The target is the ATP-dependent Clp protease adapter protein ClpS from Rhodospirillales.

Target sequence: MSDGDKRKGDGRDDDGGRKGGGETPNTGVVIKARPKTRKPAMYKVLMLNDDYTPMEFVVHVLERFFQKNRDEATQIMLHVHRRGVGVCGVFTYEVAETKVTQVMDLARQNQHPLQCTIEKE

Starting nanobody (VHH), numbered sequentially along the chain: QWQLVESGGGLVQAGGSLRLSCTASGFTISNKVMGWYRQTAGNEREWVAWITSGGNTGYADSVKGRFTISRDNAKNTVYLQMNSLKPEDTAVYYCAAVITDVERELVDFYWGQGTPVTVSS

Predicted structure:
Amino acid sequence: MSDGDKRKGDGRDDDGGRKGGGETPNTGVVIKARPKTRKPAMYKVLMLNDDYTPMEFVVHVLERFFQKNRDEATQIMLHVHRRGVGVCGVFTYEVAETKVTQVMDLARQNQHPLQCTIEKE
Amino acid sequence: QWQLVESGGGLVQAGGSLRLSCTASGFTISNKVMGWYRQTAGNEREWVAWITSGGNTGYADSVKGRFTISRDNAKNTVYLQMNSLKPEDTAVYYCAAVITDVERELVDFYWGQGTPVTVSS
Repeated sequence: MSDGDKRKGDGRDDDGGRKGGGETPNTGVVIKARPKTRKPAMYKVLMLNDDYTPMEFVVHVLERFFQKNRDEATQIMLHVHRRGVGVCGVFTYEVAETKVTQVMDLARQNQHPLQCTIEKE
Repeated sequence: QWQLVESGGGLVQAGGSLRLSCTASGFTISNKVMGWYRQTAGNEREWVAWITSGGNTGYADSVKGRFTISRDNAKNTVYLQMNSLKPEDTAVYYCAAVITDVERELVDFYWGQGTPVTVSS
């Protein structure tokens, strides 16, 4: 069982296989702190229904800013219309905030009240 | 574990007002989009209003100007103030917390049990 495949020696008792002496610095193979400390928190971008923004504008926004094809964008648009809220995508914090700003700026330039918000996943 | 409990429904004459409350337990609403929905017999639930974690709001055209959604995060409670009620507002009103399934890019809802509102002519 190579270490690259995972670590699991967890069948240990106190000391499963690769943990011999585990106090040495080279036991970095057992330390998984990187995933815990380096993974960024992810944020959902939510689109909120209003009864005024044209459906085709919503489809356009989803295609332009969220990389949706036409079928995907149409399905999300219909979901927002019917359920009041939809998910546009999941991103890191800064990207999610940029997407919200871009959408709302374009909507206001076109005189639409469309709103997006973010939520931590 | 999670609960949403609506209250404040009842019978009111047309032109009257009601205030619905929705108190959450088992989770906090402070970081969630919350909404009100309503349902008449034989129909799908209809979106009424949403409120974001930052306090932005939106309303269905049929209620805009008459209904106000608000939140009190310290009390873990969402409200719907309903003014100038019409017989067409007769329905069971549901509070909802928006939940997202990021793998399917869909929203779902955690629903309360509903509170009936009857507006007599």

Every statement about binding here rests on a prediction of the interface, with structures and outcomes alike computed rather than measured.

## Variant 1: position 109

The first edit is Phe109 to Ile in the binder's CDR3, where the ring rests against target Arg83. Predicted binding deteriorates sharply versus the reference, meaning the best design so far, here the starting nanobody. The variant has no reliable placement on the target. Isoleucine, which branches close to the backbone, may fit poorly against the arginine.

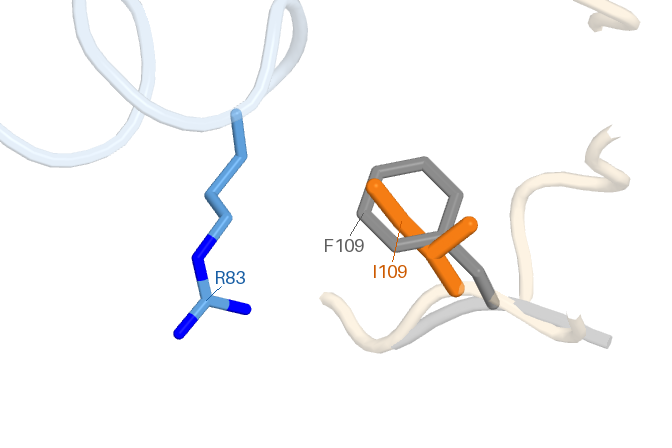
Phe109 to Ile, with the old side chain in gray, the new one in orange and target Arg83 in blue. Here and below, any dashes link polar atoms that lie close in one sampled model; only those that persist from model to model count as bonds in the text.

## Variant 2: position 50

Trp50 to Tyr alters a CDR2 residue that lies against target Leu48 and Gln115 and hydrogen-bonds to the backbone of target Asn49. This edit is expected to lower affinity greatly. No dependable bound structure emerges. Tyrosine is also aromatic, but probably cannot reproduce both the indole's broad surface and its hydrogen-bond geometry.

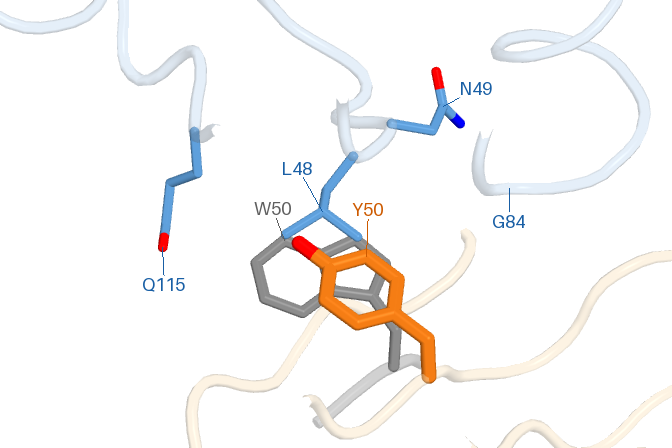
Trp50 to Tyr beside target Leu48, Asn49, Gly84 and Gln115.

## Variant 3: positions 56 and 109

Asn56 to Ser replaces a CDR2 residue hydrogen-bonded to target Gln115, while Phe109 to Leu replaces the ring on target Arg83. The binder bearing both is predicted to engage the target more tightly and becomes the reference.

Ser56 only grazes Gln115, and Leu109 keeps the packing against Arg83. Leucine may suit the arginine's aliphatic stretch better than a rigid ring does, though this variant cannot divide the credit between its edits.

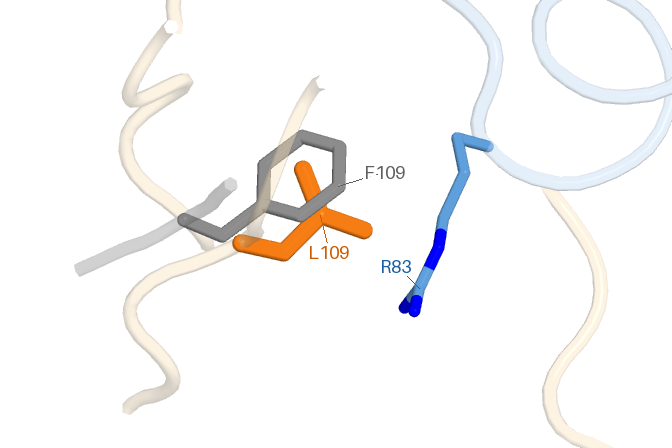
Phe109 to Leu beside target Arg83.

## Variant 4: positions 100 and 106

Thr100 to Ile and Leu106 to Arg both fall in CDR3. The threonine hydrogen-bonds to target Lys44 and sits against it and target Val87, while the leucine touches target His79. In the prediction, this binder underperforms the reference by a wide margin. Its position on the target is uncertain. Losing the threonine hydroxyl is a plausible cause, but the new charge is also a candidate.

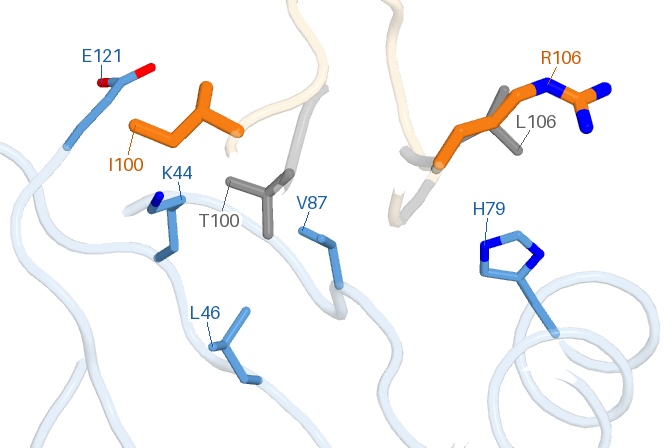
Thr100 to Ile and Leu106 to Arg, overlaid on the reference pose with target Lys44, Leu46, His79, Val87 and Glu121.

## Variant 5: positions 107 and 109

Val107 to Met comes with Leu109 to Glu. Binder Val107 nestles against target His79, Val85 and Gly86, its backbone hydrogen-bonded to His79, and binder Leu109 leans on target Arg83. Computed against the reference, the outcome is negative for binding.

The binder shifts, and neither new residue keeps a stable contact, so the glutamate forms no lasting salt bridge with Arg83. Binder Val102 also leaves target Lys44 and Val90, and binder Glu105 loses its salt bridge to target Lys68. Together the edits seem to unseat CDR3.

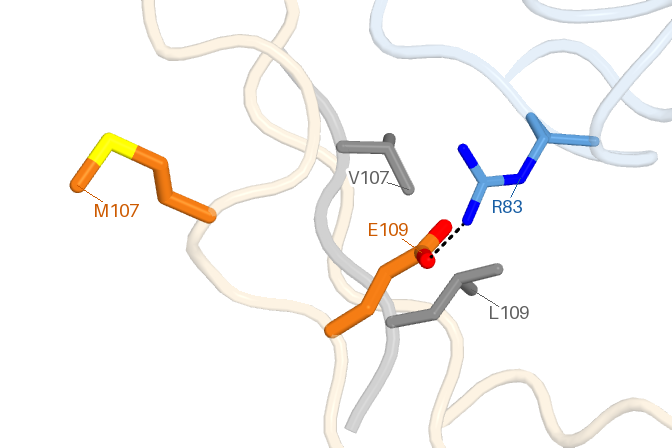
Val107 to Met and Leu109 to Glu with target Arg83, the reference overlaid on the variant's pose.

## Variant 6: position 107

Val107 to Met now comes alone, replacing the valine that meets target His79, Val85 and Gly86. Bearing this substitution, the binder is predicted to bind far less strongly. The modelling settles on no trustworthy pose, suggesting that methionine is too long for this site. Because it is harmful by itself, the previous loss cannot be pinned on binder Glu109.

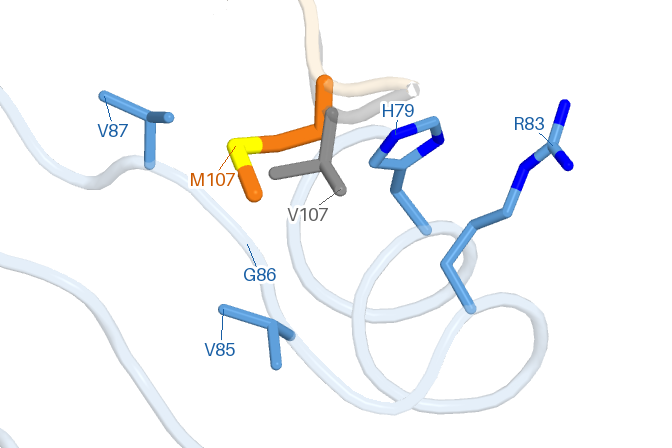
Val107 to Met, overlaid on the reference pose with target His79, Arg83, Val85, Gly86 and Val87.

## Variant 7: position 106

Leu106 to Arg, on its own, replaces the leucine touching target His79. Predicted binding improves, and this variant becomes the reference, carrying Ser56, Arg106 and Leu109.

Arg106 still lies against His79, despite the like charge of target Arg83 nearby. Binder Thr100 gains contact with target Leu46, and binder Val107 with target Arg83, so better seating of the loop may outweigh the repulsion. This also points to Thr100 to Ile as the likely problem in variant 4.

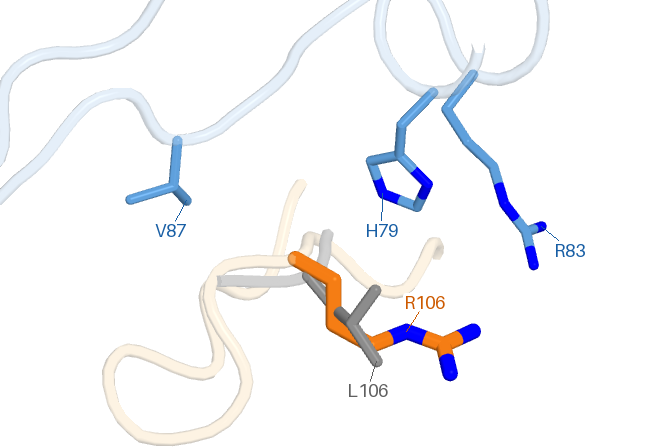
Leu106 to Arg beside target His79, Arg83 and Val87.

## Variant 8: position 109

Leu109 to Phe restores the starting residue where leucine meets target Arg83. The edit is expected to lower affinity substantially.

The ring still contacts Arg83, but binder Trp47, Thr100 and Arg106 lose their packing against target Asp50, Leu46 and His79, respectively. Its bulk may disturb the fit well beyond its own site. This single reversal supports leucine as a contributor to the gain in variant 3.

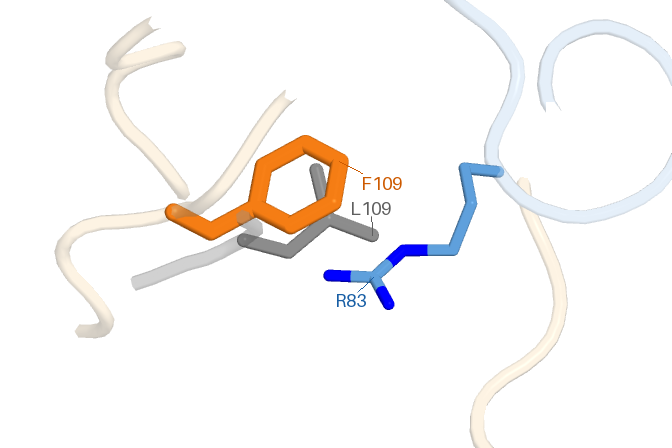
Leu109 to Phe beside target Arg83.

## Variant 9: positions 33 and 56

Val33 to Ile, in CDR1, is paired with Ser56 to Asp. The valine's backbone hydrogen-bonds to target Glu119, and the serine just brushes target Gln115. The modelled binder engages the target about as tightly as the reference does, and neither edit is kept.

Ile33 trades the hydrogen bond for packing against target Leu48 and Val85, Asp56 stays peripheral, and binder Thr52 loses contact with target Thr117. These gains and losses may roughly cancel.

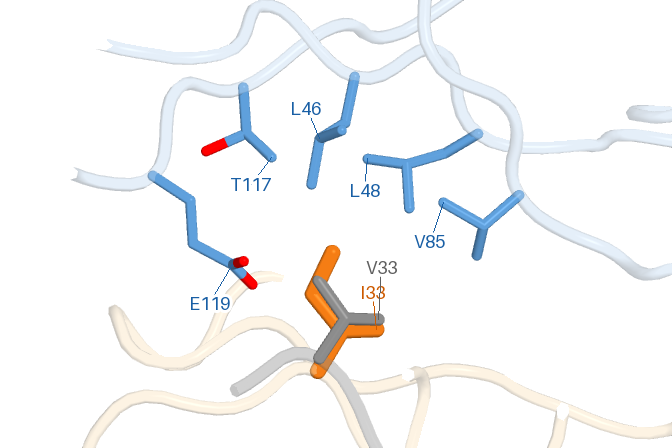
Val33 to Ile among target Leu46, Leu48, Val85, Thr117 and Glu119.

## Variant 10: position 107

Val107 to Thr swaps a methyl for a hydroxyl in a side chain lying against target His79, Arg83, Val85 and Gly86. The binder with this edit is predicted to fall far short of the reference.

Thr107 keeps the backbone hydrogen bond to His79 and adds hydrogen bonds to that histidine and the Val85 backbone. However, binder Thr100, Val102 and Arg106 lose packing against target Leu46, Lys44 and His79, respectively. The new bonds probably repay neither that loss nor the cost of stripping water from the hydroxyl.

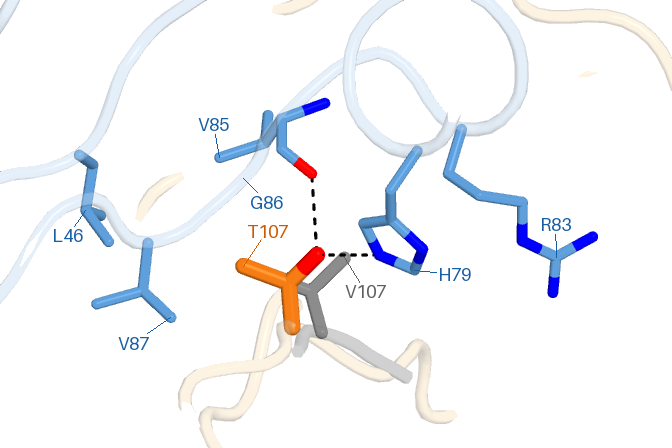
Val107 to Thr among target Leu46, His79, Arg83, Val85, Gly86 and Val87.

## Variant 11: positions 33 and 106

Val33 to Phe alters the residue whose backbone bonds to target Glu119, and Arg106 to Gly removes the side chain on target His79. The computed outcome is strongly negative for binding. No credible complex is predicted. The ring may crowd the target, and glycine may loosen CDR3, but their effects cannot be separated.

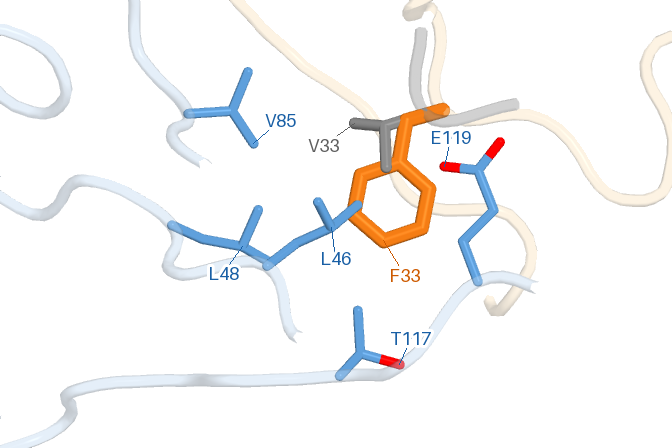
Val33 to Phe among target Leu46, Leu48, Val85, Thr117 and Glu119.

## Variant 12: position 33

Val33 to His is a lone edit at the same backbone contact with target Glu119. With this substitution, the binder is expected to bind much less strongly. Its pose is too uncertain to show contacts. A polar ring may be a poor match for target Leu48 and Val85, the nonpolar residues that isoleucine reaches from here.

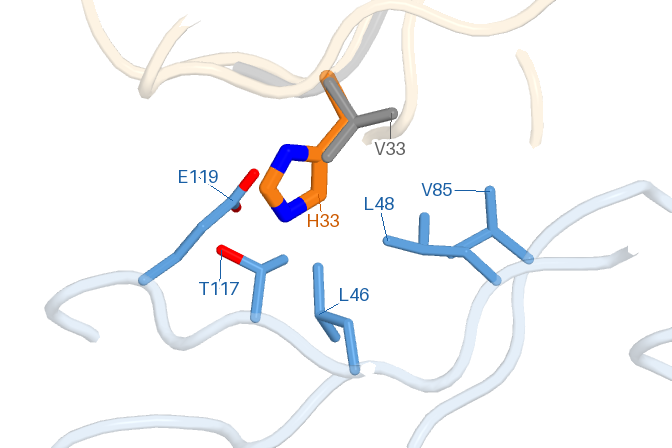
Val33 to His, overlaid on the reference pose with target Leu46, Leu48, Val85, Thr117 and Glu119.

## Variant 13: position 106

Arg106 to Pro replaces the side chain resting on target His79, near target Arg83. Predicted binding deteriorates steeply versus the reference.

Pro106 makes no persistent contact, and the binder moves. Its Val33 and Val107 gain target Leu46 and Val87, respectively, but its Thr100 loses both, and its Val102 leaves target Lys44. Proline likely constrains the loop unfavorably while lacking the reach of leucine or arginine.

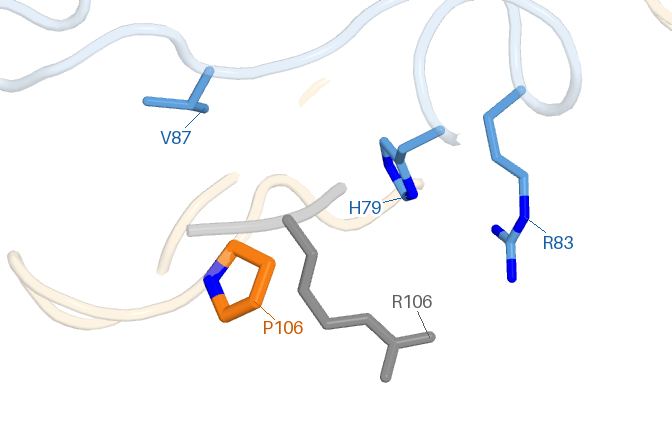
Arg106 to Pro beside target His79, Arg83 and Val87.

## Variant 14: position 109

Leu109 to Ile moves the branch point of the side chain packed against target Arg83. This edit is expected to reduce affinity greatly.

Ile109 scarcely reaches Arg83, the pose changes, and binder Thr100 loses target Leu46. Binder Arg106 is no longer close to Arg83, yet this brings no rescue. As in variant 1, shape appears to matter beyond hydrophobicity alone.

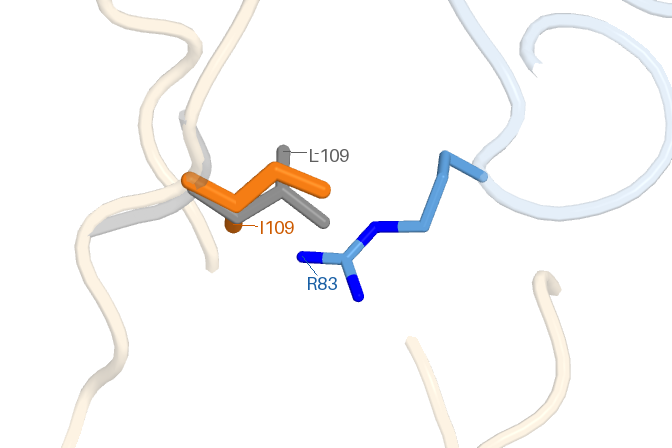
Leu109 to Ile with target Arg83, the reference overlaid on the variant's pose.

## Variant 15: positions 33 and 107

Val33 to Arg comes with Val107 to Asn. The first valine bonds through its backbone to target Glu119, and the second sits among target His79, Arg83, Val85 and Gly86. The binder bearing both edits is predicted to engage the target far less tightly than the reference. It cannot be placed with confidence. Larger, polar side chains may suit these sites poorly, though neither edit is tested alone.

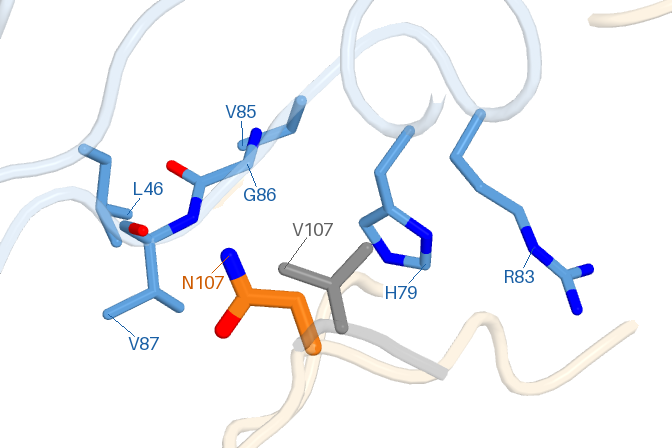
Val107 to Asn, overlaid on the reference pose with target Leu46, His79, Arg83, Val85, Gly86 and Val87.

## The resulting design and the target's preferences

The best design is variant 7, carrying Asn56 to Ser, Leu106 to Arg and Phe109 to Leu. It is predicted to bind far better than the start, through a confidently modelled interface.

Final sequence: QWQLVESGGGLVQAGGSLRLSCTASGFTISNKVMGWYRQTAGNEREWVAWITSGGSTGYADSVKGRFTISRDNAKNTVYLQMNSLKPEDTAVYYCAAVITDVERERVDLYWGQGTPVTVSS

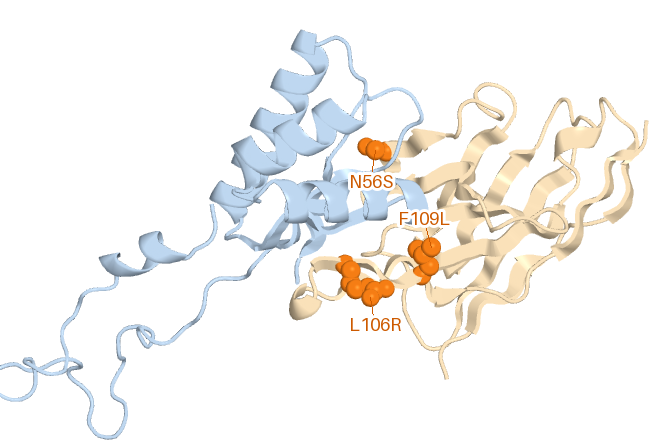
The final complex, with the target in pale blue, the binder in pale orange and side chains that differ from the start as orange spheres.

The predictions favor a closely fitted CDR3 around target His79, Arg83 and Val85. That means compact, nonpolar valine at binder position 107, leucine at 109 and a long side chain at 106, where arginine does best of those tried. They also favor tryptophan at binder position 50 and, less directly, threonine at 100 for its hydrogen bond to target Lys44. Binder position 33 seems to suit valine or isoleucine, while 56 looks peripheral.

Other modelled contacts are untested by any edit. In the binder's framework, Tyr37 meets target Arg83, Trp47 meets target Asn49, Asp50 and Gly84, and Asp61 meets target Asp51 and Tyr52. Binder Thr52, Val98 and Val102 add packing, and binder Glu105 pairs with target Lys68.

In the binder, the predictions argue against methionine or threonine at 107, isoleucine or phenylalanine at 109, proline at 106, tyrosine at 50 and histidine at 33. Overall, they favor preserving packing across CDR3 over adding a local hydrogen bond, and even conservative edits can upset that fit.